Nanobody design against a Micrococcales ribonuclease P protein

The target is the protein component of ribonuclease P from Micrococcales.

Target sequence: MVVVQMRTHSMTDPGPTRVGFVVSKAVGDAVTRNRVKRILRHAVAARLSQIGEGQDIVIRALPSASHGVSTTGSRRLRAEVDTLLDRVCESSPSRPSPLVSR

Starting nanobody, numbered sequentially like the target: QVQLQESGGGLVQAGGSLKLSCTASGLTFSIDVMGWFRQIARKKREFVASIRIRSGTINYLDSVKGRFIISRDDAKNTLYLQMNSLKPEDTAVYYCAALRYLYGPDYDSFTLYWGQGTQVTVSS

Modelled complex:
């Protein structure tokens, strides 16, 4: 239902971490898009302890994310976000690890 | 450039108190949420307390409820954490954090700012 992309800032131009939530009209009407955005924001906010400095994270909703507005769909959407965040935080050797925040 | 600077850490005996401060500088915009996290040695950083700036809504980690009090001074752009009845397990580096939300027509975003941390050591 979502794609997660992460880029670590250069060592010469560090800055605060930015998290973007892209939910296009392909996902649904304004009500559906706002509910999907809210679910994605909350899912990432629950993982702030794993997110360090100097990162750009983009979470893009695919059209199937419209299924995430139901009770069952929202649990799956959050679980997918959790899995993808864990993966990108572990598998990006060119960025500081989640331990950069020590 | 927004910067968060913590102060007030130090060494204290168990049962004692400390008050942490976090001053935000370089603000050209409103902050939406401020909070405290801590990192106990060799462990993941964990949430301690937060306050939503506009509503005043406060949340605490269960293990610090009743002992820690988060507060803020809007005029000084300063967040506080009063830590009472300190225990050795409260020993950690304490980090200030701030969130700024941006809402746009095509996407939402937030920016996460971290302080550099202040050491709190609680001895028995």
């Amino acid at each position: 239902m979502v794609v997660v992309q992460m880029r670590t800032h250069s060592m010469t131009d560090p800055g605060p971490t930015r998290v973007g939530f892209v939910v296009s009209k392909a996902v649904g009407d304004a009500v559906t898009r706002n509910r999907v955005k809210r679910i994605l924001r909350h899912a990432v906010a629950a993982r702030l302890s794993q997110i360090g400095e100097g990162q750009d994270i983009v979470i893009r909703a695919l059209p199937s994310a419209s299924h995430g507005v139901s009770t069952t769909g929202s649990r799956r959407l959050r679980a997918e976000v959790d899995t993808l965040l864990d993966r990108v935080c572990e598998s990006s050797p060119s960025r500081p690890s989640p331990l950069v925040s020590r | 450039q927004v910067q968060l600077q913590e102060s007030g850490g130090g060494l204290v005996q168990a049962g004692g108190s400390l008050k942490l401060s976090c001053t935000a500088s370089g603000l050209t915009f409103s902050i939406d949420v401020m909070g405290w996290f801590r990192q106990i040695a060799r462990k993941k950083r964990e949430f301690v307390a937060s306050i939503r700036i506009r509503s005043g809504t406060i949340n605490y980690l269960d293990s610090v409820k009743g002992r820690f009090i988060i507060s803020r001074d809007d005029a000084k752009n300063t967040l506080y954490l009063q830590m009472n009845s300190l225990k050795p397990e409260d020993t950690a580096v304490y980090y200030c954090a701030a969130l700024r939300y941006l809402y746009g027509p095509d996407y939402d975003s937030f920016t996460l700012y971290w302080g550099q941390g202040t050491q709190v050591t609680v001895s028995s």

All structures and binding effects described here are inferred by computation, not observed.

D108N+S109R+L112I is predicted to be strongly unfavorable relative to the starting design, and the complex cannot be modelled reliably. The binder's Asp108, in CDR3, forms salt bridges with target Lys37 and Arg41. Asparagine gives up that charge, while the neighboring arginine adds a positive one near a basic surface. Isoleucine also reshapes the side chain resting on target Ile51, so several causes are possible.

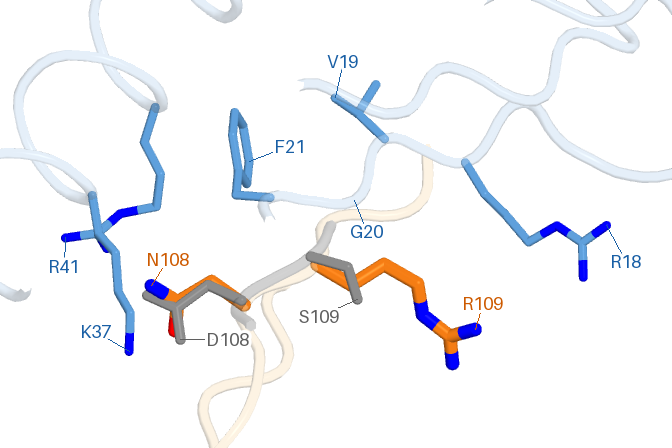
D108N and S109R near target Phe21, Lys37 and Arg41, with old side chains in gray, new ones in orange and target residues in blue. The close-ups each come from a single predicted structure, whose polar contacts are dashed; the description keeps to bonds found in a majority of the models.

L99R+G104L+L112A presumably makes the binder far inferior to the running best, with no dependable placement on the target. In CDR3, Leu99 has no lasting contact and Gly104 only grazes target Lys37. Alanine removes most of the Leu112 side chain that meets target Ile51, though restricting the loop's glycine could also matter.

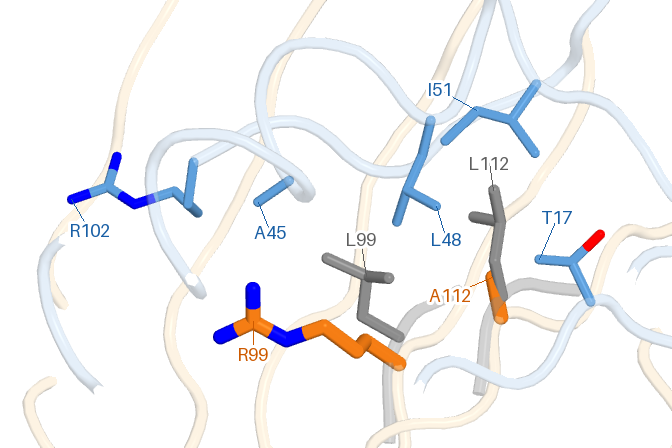
L112A and L99R near target Thr17, Leu48 and Ile51.

Y103L+D106N+F110D yields a binder expected to grip much less firmly than the running best, and its position is unresolved. The binder's Tyr103 and Asp106 make marginal contacts, whereas Phe110 lies against target Val19, Phe21, Val44 and Leu48. Burying a carboxylate in that hydrophobic patch is probably costly.

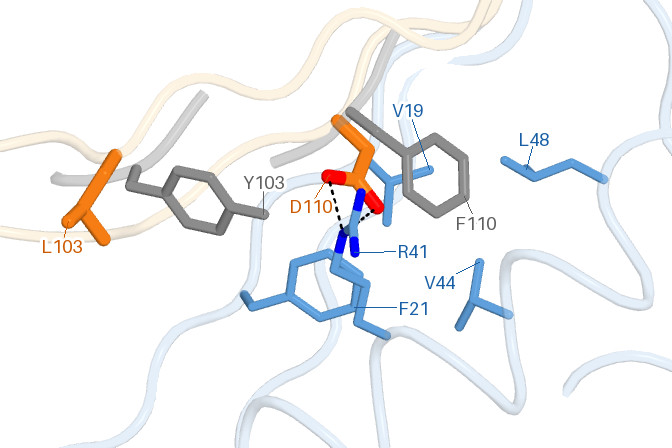
F110D and Y103L near target Val19, Phe21, Arg41 and Val44.

L99T+Y107F+F110I is computed to be highly unfavorable, leaving no trustworthy complex. The binder keeps an aromatic ring at 107, which contacts target Val22, and a hydrophobe at 110. Isoleucine branches near the backbone and may fit the patch poorly, but the other replacements could share the blame.

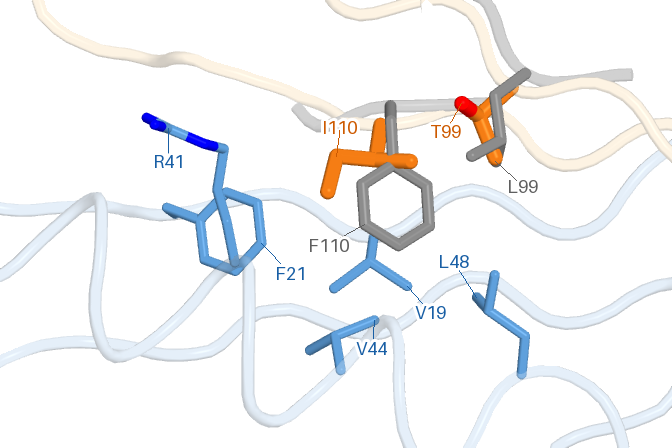
F110I and L99T near target Val19, Phe21 and Leu48.

In predicted binding, G104Q+Y107W+F110D falls far below the running best, without a settled arrangement. Aspartate again replaces the binder's hydrophobic Phe110, a plausible cause, alongside a lost glycine and a larger ring at the contact with target Val22.

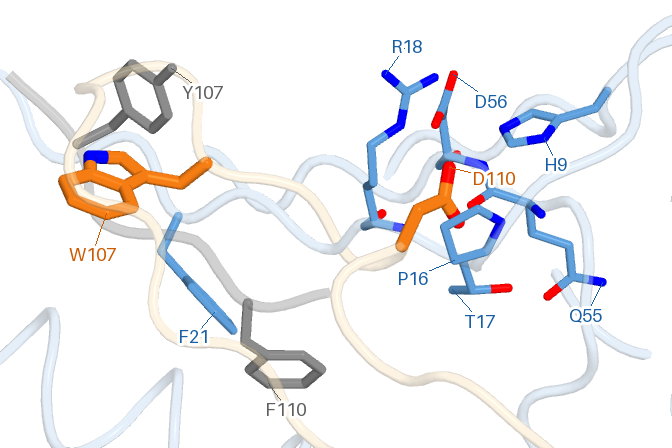
Y107W and F110D, with the variant laid onto the earlier design's pose, near target Pro16, Arg18 and Phe21.

P105F+D106F+F110Y gives a much weaker modelled grip, and the docking is uncertain. Tyrosine brings a hydroxyl to the nonpolar site of the binder's Phe110. Pro105 and Asp106 only brush the target, but two phenylalanines in their place may reshape the loop.

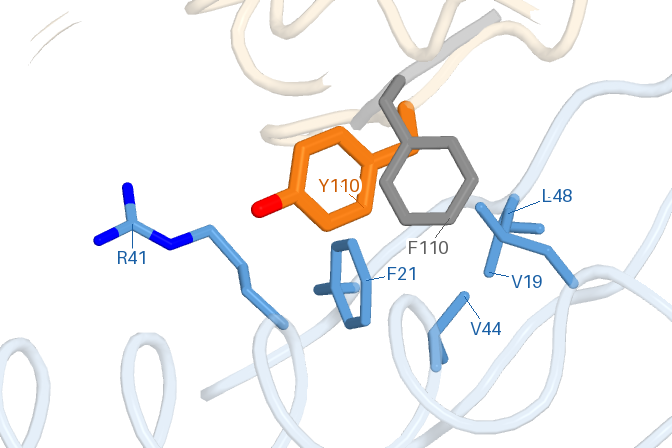
F110Y near target Val19, Phe21, Val44 and Leu48.

D106K+F110D+L112H is predicted to be very unfavorable and produces no credible complex. The binder's Phe110 and Leu112 both turn polar, presumably weakening the hydrophobic contact that runs from target Val19 to Ile51. Lysine also reverses a charge near a basic surface.

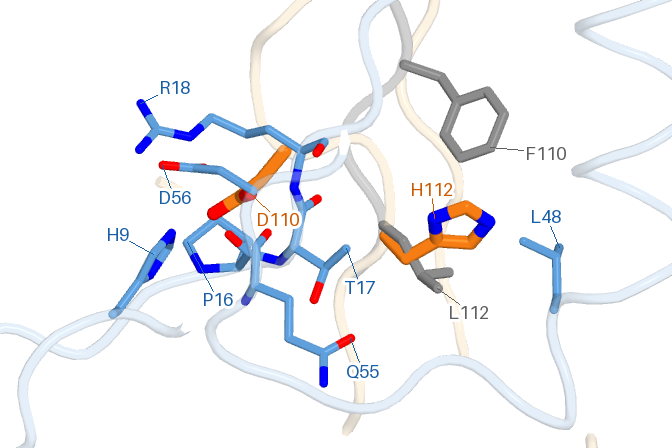
F110D and L112H, with the variant laid onto the earlier design's pose, near target Thr17, Arg18 and Leu48.

Y107S+F110M+T111I presumably makes the binder superior to the running best, and all three replacements carry forward. The binder's Ser107 still meets target Val22, and Ile111 keeps the contacts with target Pro16 and Arg18. Met110 preserves the backbone hydrogen bond to target Val19 and lies against Phe21, Arg41, Val44 and Ala45, giving up side-chain contact with Val19 and Leu48. The binder's Leu112 now reaches target Leu48, and its Tyr101 reaches Arg41. Flexible methionine may let the loop settle more closely, but its contribution is not isolated.

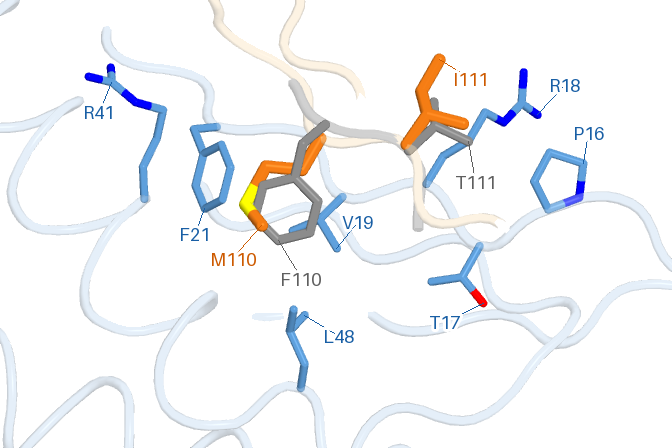
F110M and T111I near target Pro16, Arg18, Val19 and Phe21.

N59Y+Y103R+S107N yields a binder expected to hold the target less firmly than the running best. The binder's Tyr103 rests against target Arg41, and arginine there puts like charges close together, a likely penalty. Asn107 also loses the contact with target Val22. Position 59, in CDR2, is peripheral before and after.

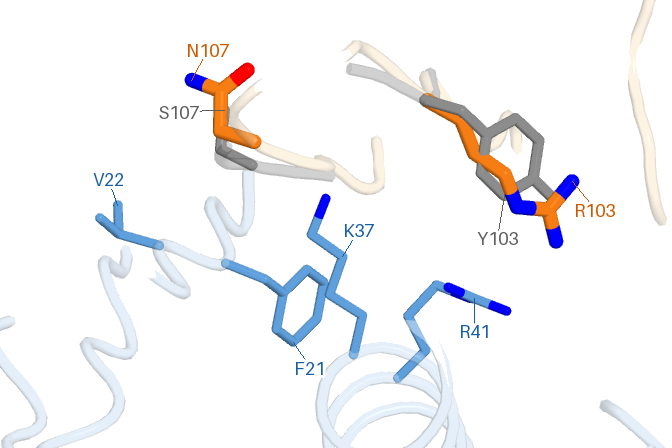
S107N and Y103R near target Val22, Lys37 and Arg41.

I58L+Y103R+D108N is computed to be severely unfavorable, with no reliable binding mode. The binder's Ile58, in CDR2, has no persistent contact. The other replacements put a positive charge beside target Arg41 and remove its acidic partner, which probably compounds the repulsion.

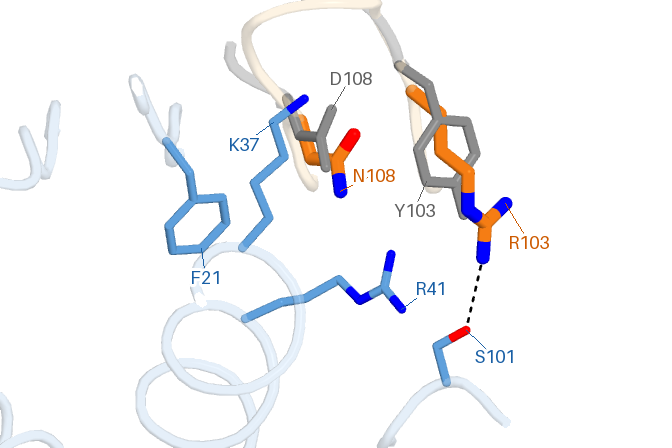
D108N and Y103R near target Phe21, Lys37 and Arg41.

In predicted binding, S30K+V33D+L102E improves on the running best, and all three replacements are retained. The binder's Leu102 has no stable contact, but glutamate there forms a salt bridge with target Arg18. That is the likeliest source of the gain. Positions 30 and 33, in CDR1, make no sustained contact before or after, although indirect effects remain possible.

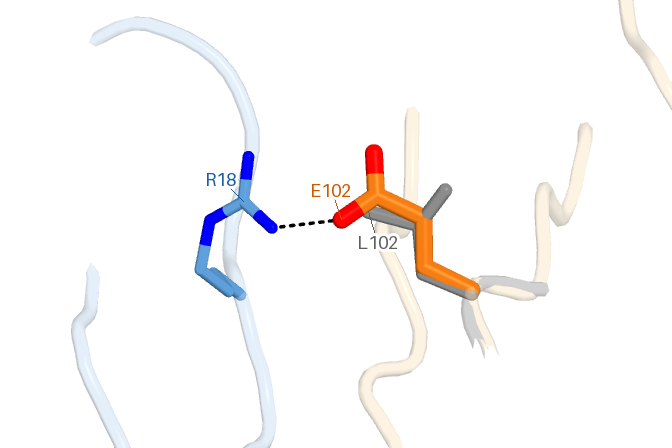
L102E near target Arg18.

E102Y+D108G+Y113R leaves a far weaker predicted grip and an undetermined complex. The binder loses the acids that pair with target Arg18, Lys37 and Arg41, and arginine replaces the ring lying on target Pro16. The shift toward positive charge presumably suits this basic face poorly.

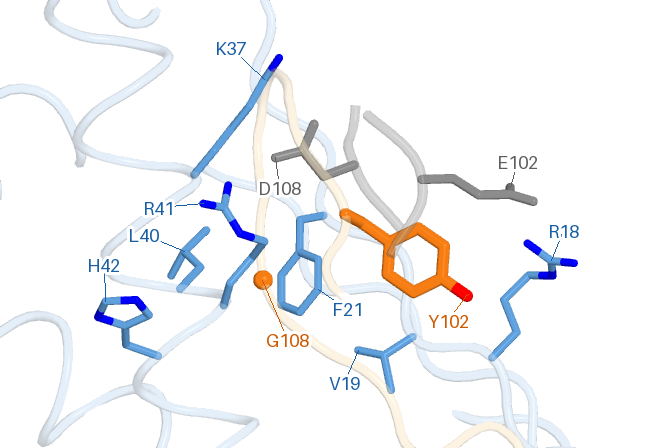
D108G and E102Y, with the variant laid onto the earlier design's pose, near target Arg18, Lys37 and Arg41.

L99I+M110L+I111T has essentially no predicted effect, so the running best stands. The binder's Ile99 keeps the contact with target Leu48. Leu110 holds the backbone bond and touches target Val19 and Phe21, losing Val44 and Ala45. Thr111 retains target Pro16 but not Arg18. These positions seem to allow some latitude, unless gains and losses cancel.

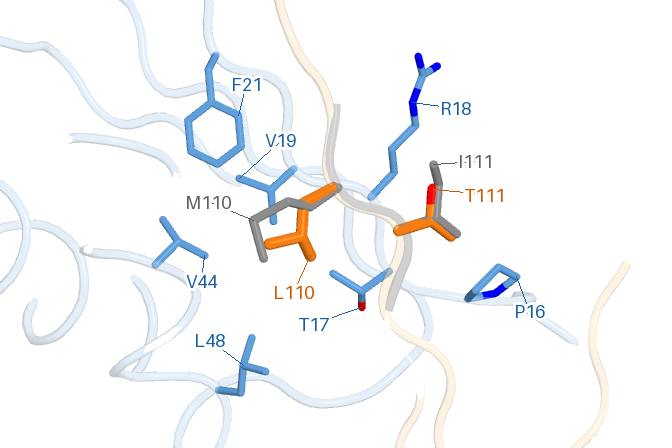
M110L and I111T near target Pro16, Arg18, Val19 and Phe21.

S107I+D108E+Y113V presumably makes the binder inferior to the running best. Its Ile107 and Val113 still touch target Val22 and Pro16, respectively. Glu108 keeps the backbone bond to target Phe21 and the salt bridge to Arg41, but loses the bridge to Lys37. The shorter aspartate appears better placed to serve both charges.

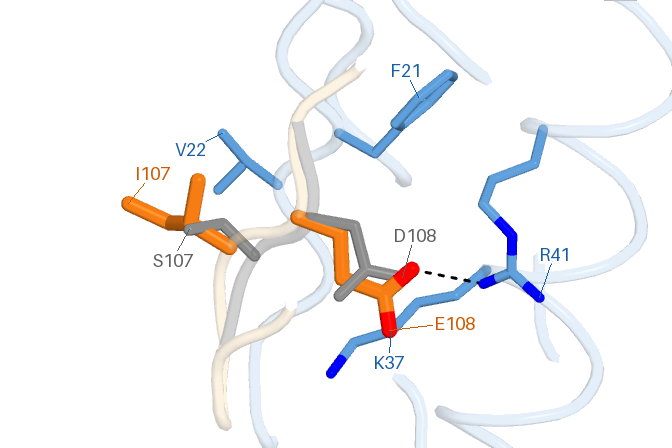
D108E and S107I near target Val22, Lys37 and Arg41.

G104V+L112V+Y113H yields a binder modelled to grip far less firmly. In the running best, the Gly104 backbone hydrogen-bonds to target Lys37, and valine loses this bond. Val112 keeps its backbone bond to target Thr17 and its contact with Leu48 but no longer reaches Ile51, while His113 stays on target Pro16. The binder also loses the bond from Asp106 to target Val23, the contact of Ser107 with Val22 and the bridge from Asp108 to Lys37. This spread suggests a displaced loop, perhaps because its turn needs glycine.

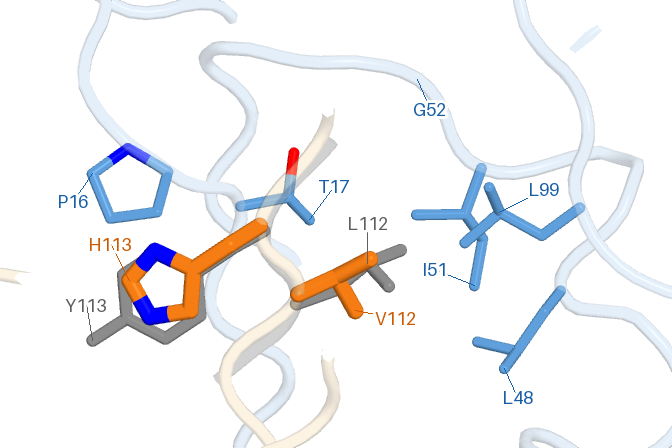
L112V and Y113H near target Pro16, Thr17, Leu48 and Ile51.

S107D+D108R+Y113F is predicted to be strongly unfavorable, and no convincing complex emerges. Arginine at binder position 108 would face target Lys37 and Arg41, turning attraction into repulsion. An aspartate one position earlier apparently cannot compensate, and the effect of removing the binder's Tyr113 hydroxyl is unknown.

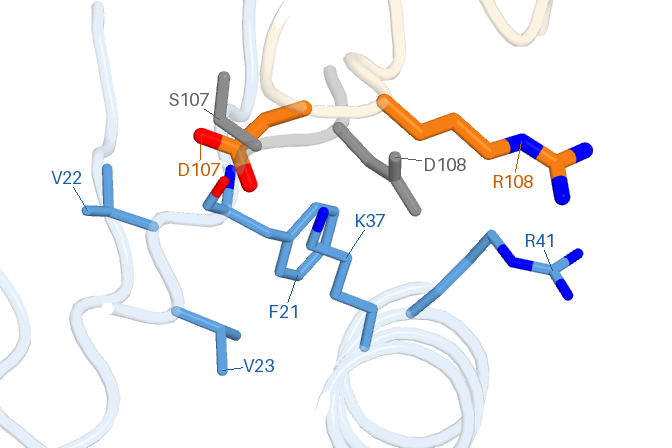
D108R and S107D near target Val22, Lys37 and Arg41.

In predicted binding, Y101W+D106S+I111E is on par with the running best and is not adopted. The binder's Trp101 extends its contacts from target Arg41 to Phe21, Ala45 and Ser101, while Met110 shifts from target Phe21 and Ala45 to Val19 and Leu48. Ser106 keeps the backbone bond to target Val23, which evidently does not require aspartate. Glu111 trades contact with target Pro16 for a salt bridge to Arg18. These exchanges may simply balance.

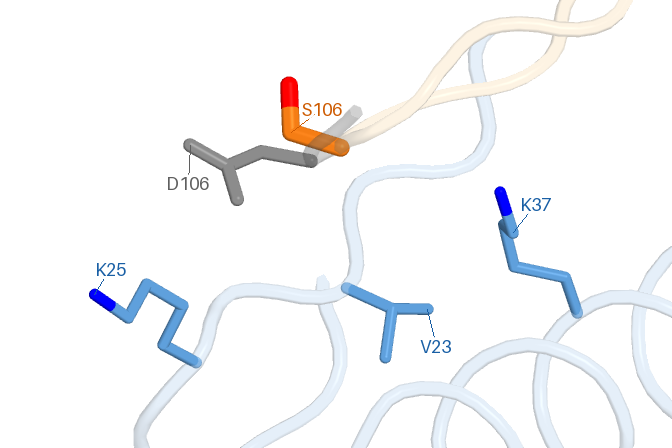
D106S near target Val23, Lys25 and Lys37.

Y103V+D108Y+I111V gives a much looser expected grip, with no well-defined placement. Tyrosine cannot replace the salt bridges of the binder's Asp108, probably the main loss. The valines also shrink the side chains that meet target Arg41, Pro16 and Arg18.

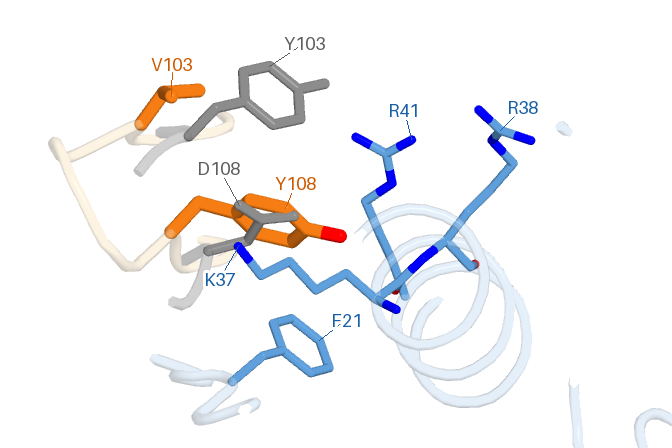
D108Y and Y103V near target Phe21, Lys37 and Arg41.

L99H+I111Q+Y113G is computed to be highly unfavorable, and the binder cannot be positioned with confidence. Histidine makes its contact with target Leu48 more polar, and glycine removes the ring covering target Pro16. These seem likelier causes than glutamine, since binder position 111 accepts polar residues in other variants.

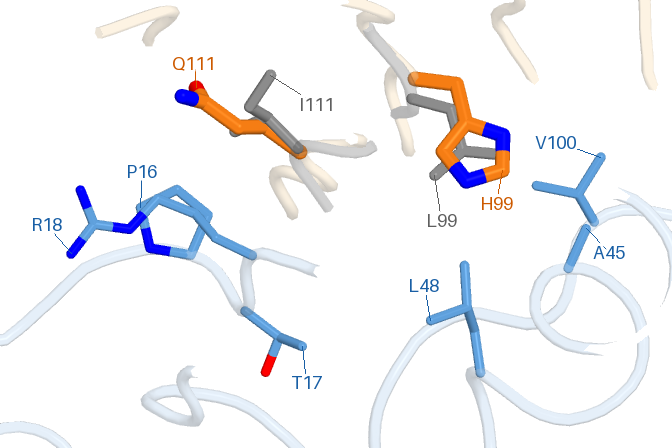
I111Q and L99H near target Pro16, Arg18 and Leu48.

The best design overall carries S30K+V33D+L102E+Y107S+F110M+T111I. It is predicted to bind far better than the starting nanobody, with a confidently modelled interface.

Final sequence: QVQLQESGGGLVQAGGSLKLSCTASGLTFKIDDMGWFRQIARKKREFVASIRIRSGTINYLDSVKGRFIISRDDAKNTLYLQMNSLKPEDTAVYYCAALRYEYGPDSDSMILYWGQGTQVTVSS

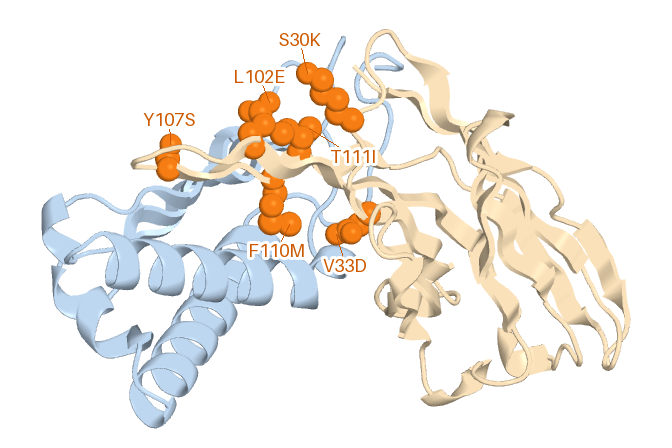
The final complex, with the target in pale blue, the binder in pale orange and side chains that differ from the start as orange spheres.

The predictions favor a CDR3 that runs along the target's strand, with binder positions 106, 108, 110 and 112 forming backbone hydrogen bonds to target Val23, Phe21, Val19 and Thr17, respectively. They favor acids facing the basic residues, with the binder's Asp108 bridging target Lys37 and Arg41 and its Glu102 pairing with Arg18. Methionine or leucine at binder position 110 suits the hydrophobic patch around target Phe21, and the binder's Leu99 and Leu112 cover target Leu48 and Ile51. The binder's Tyr101 and Tyr103 flank target Arg41, Tyr113 covers Pro16, and Gly104 may preserve the turn beside Lys37. Framework Phe37 and Trp114 extend the contact along target residues 48 to 53.

Binder positions 106 and 111 look the most adaptable, and serine suffices at 107. The predictions argue against positive charge near target Arg41, aspartate at binder position 110, and replacing the binder's Tyr103, Gly104, Asp108, Leu112 or Tyr113. Every replacement is tested in combination, so these preferences remain inferences.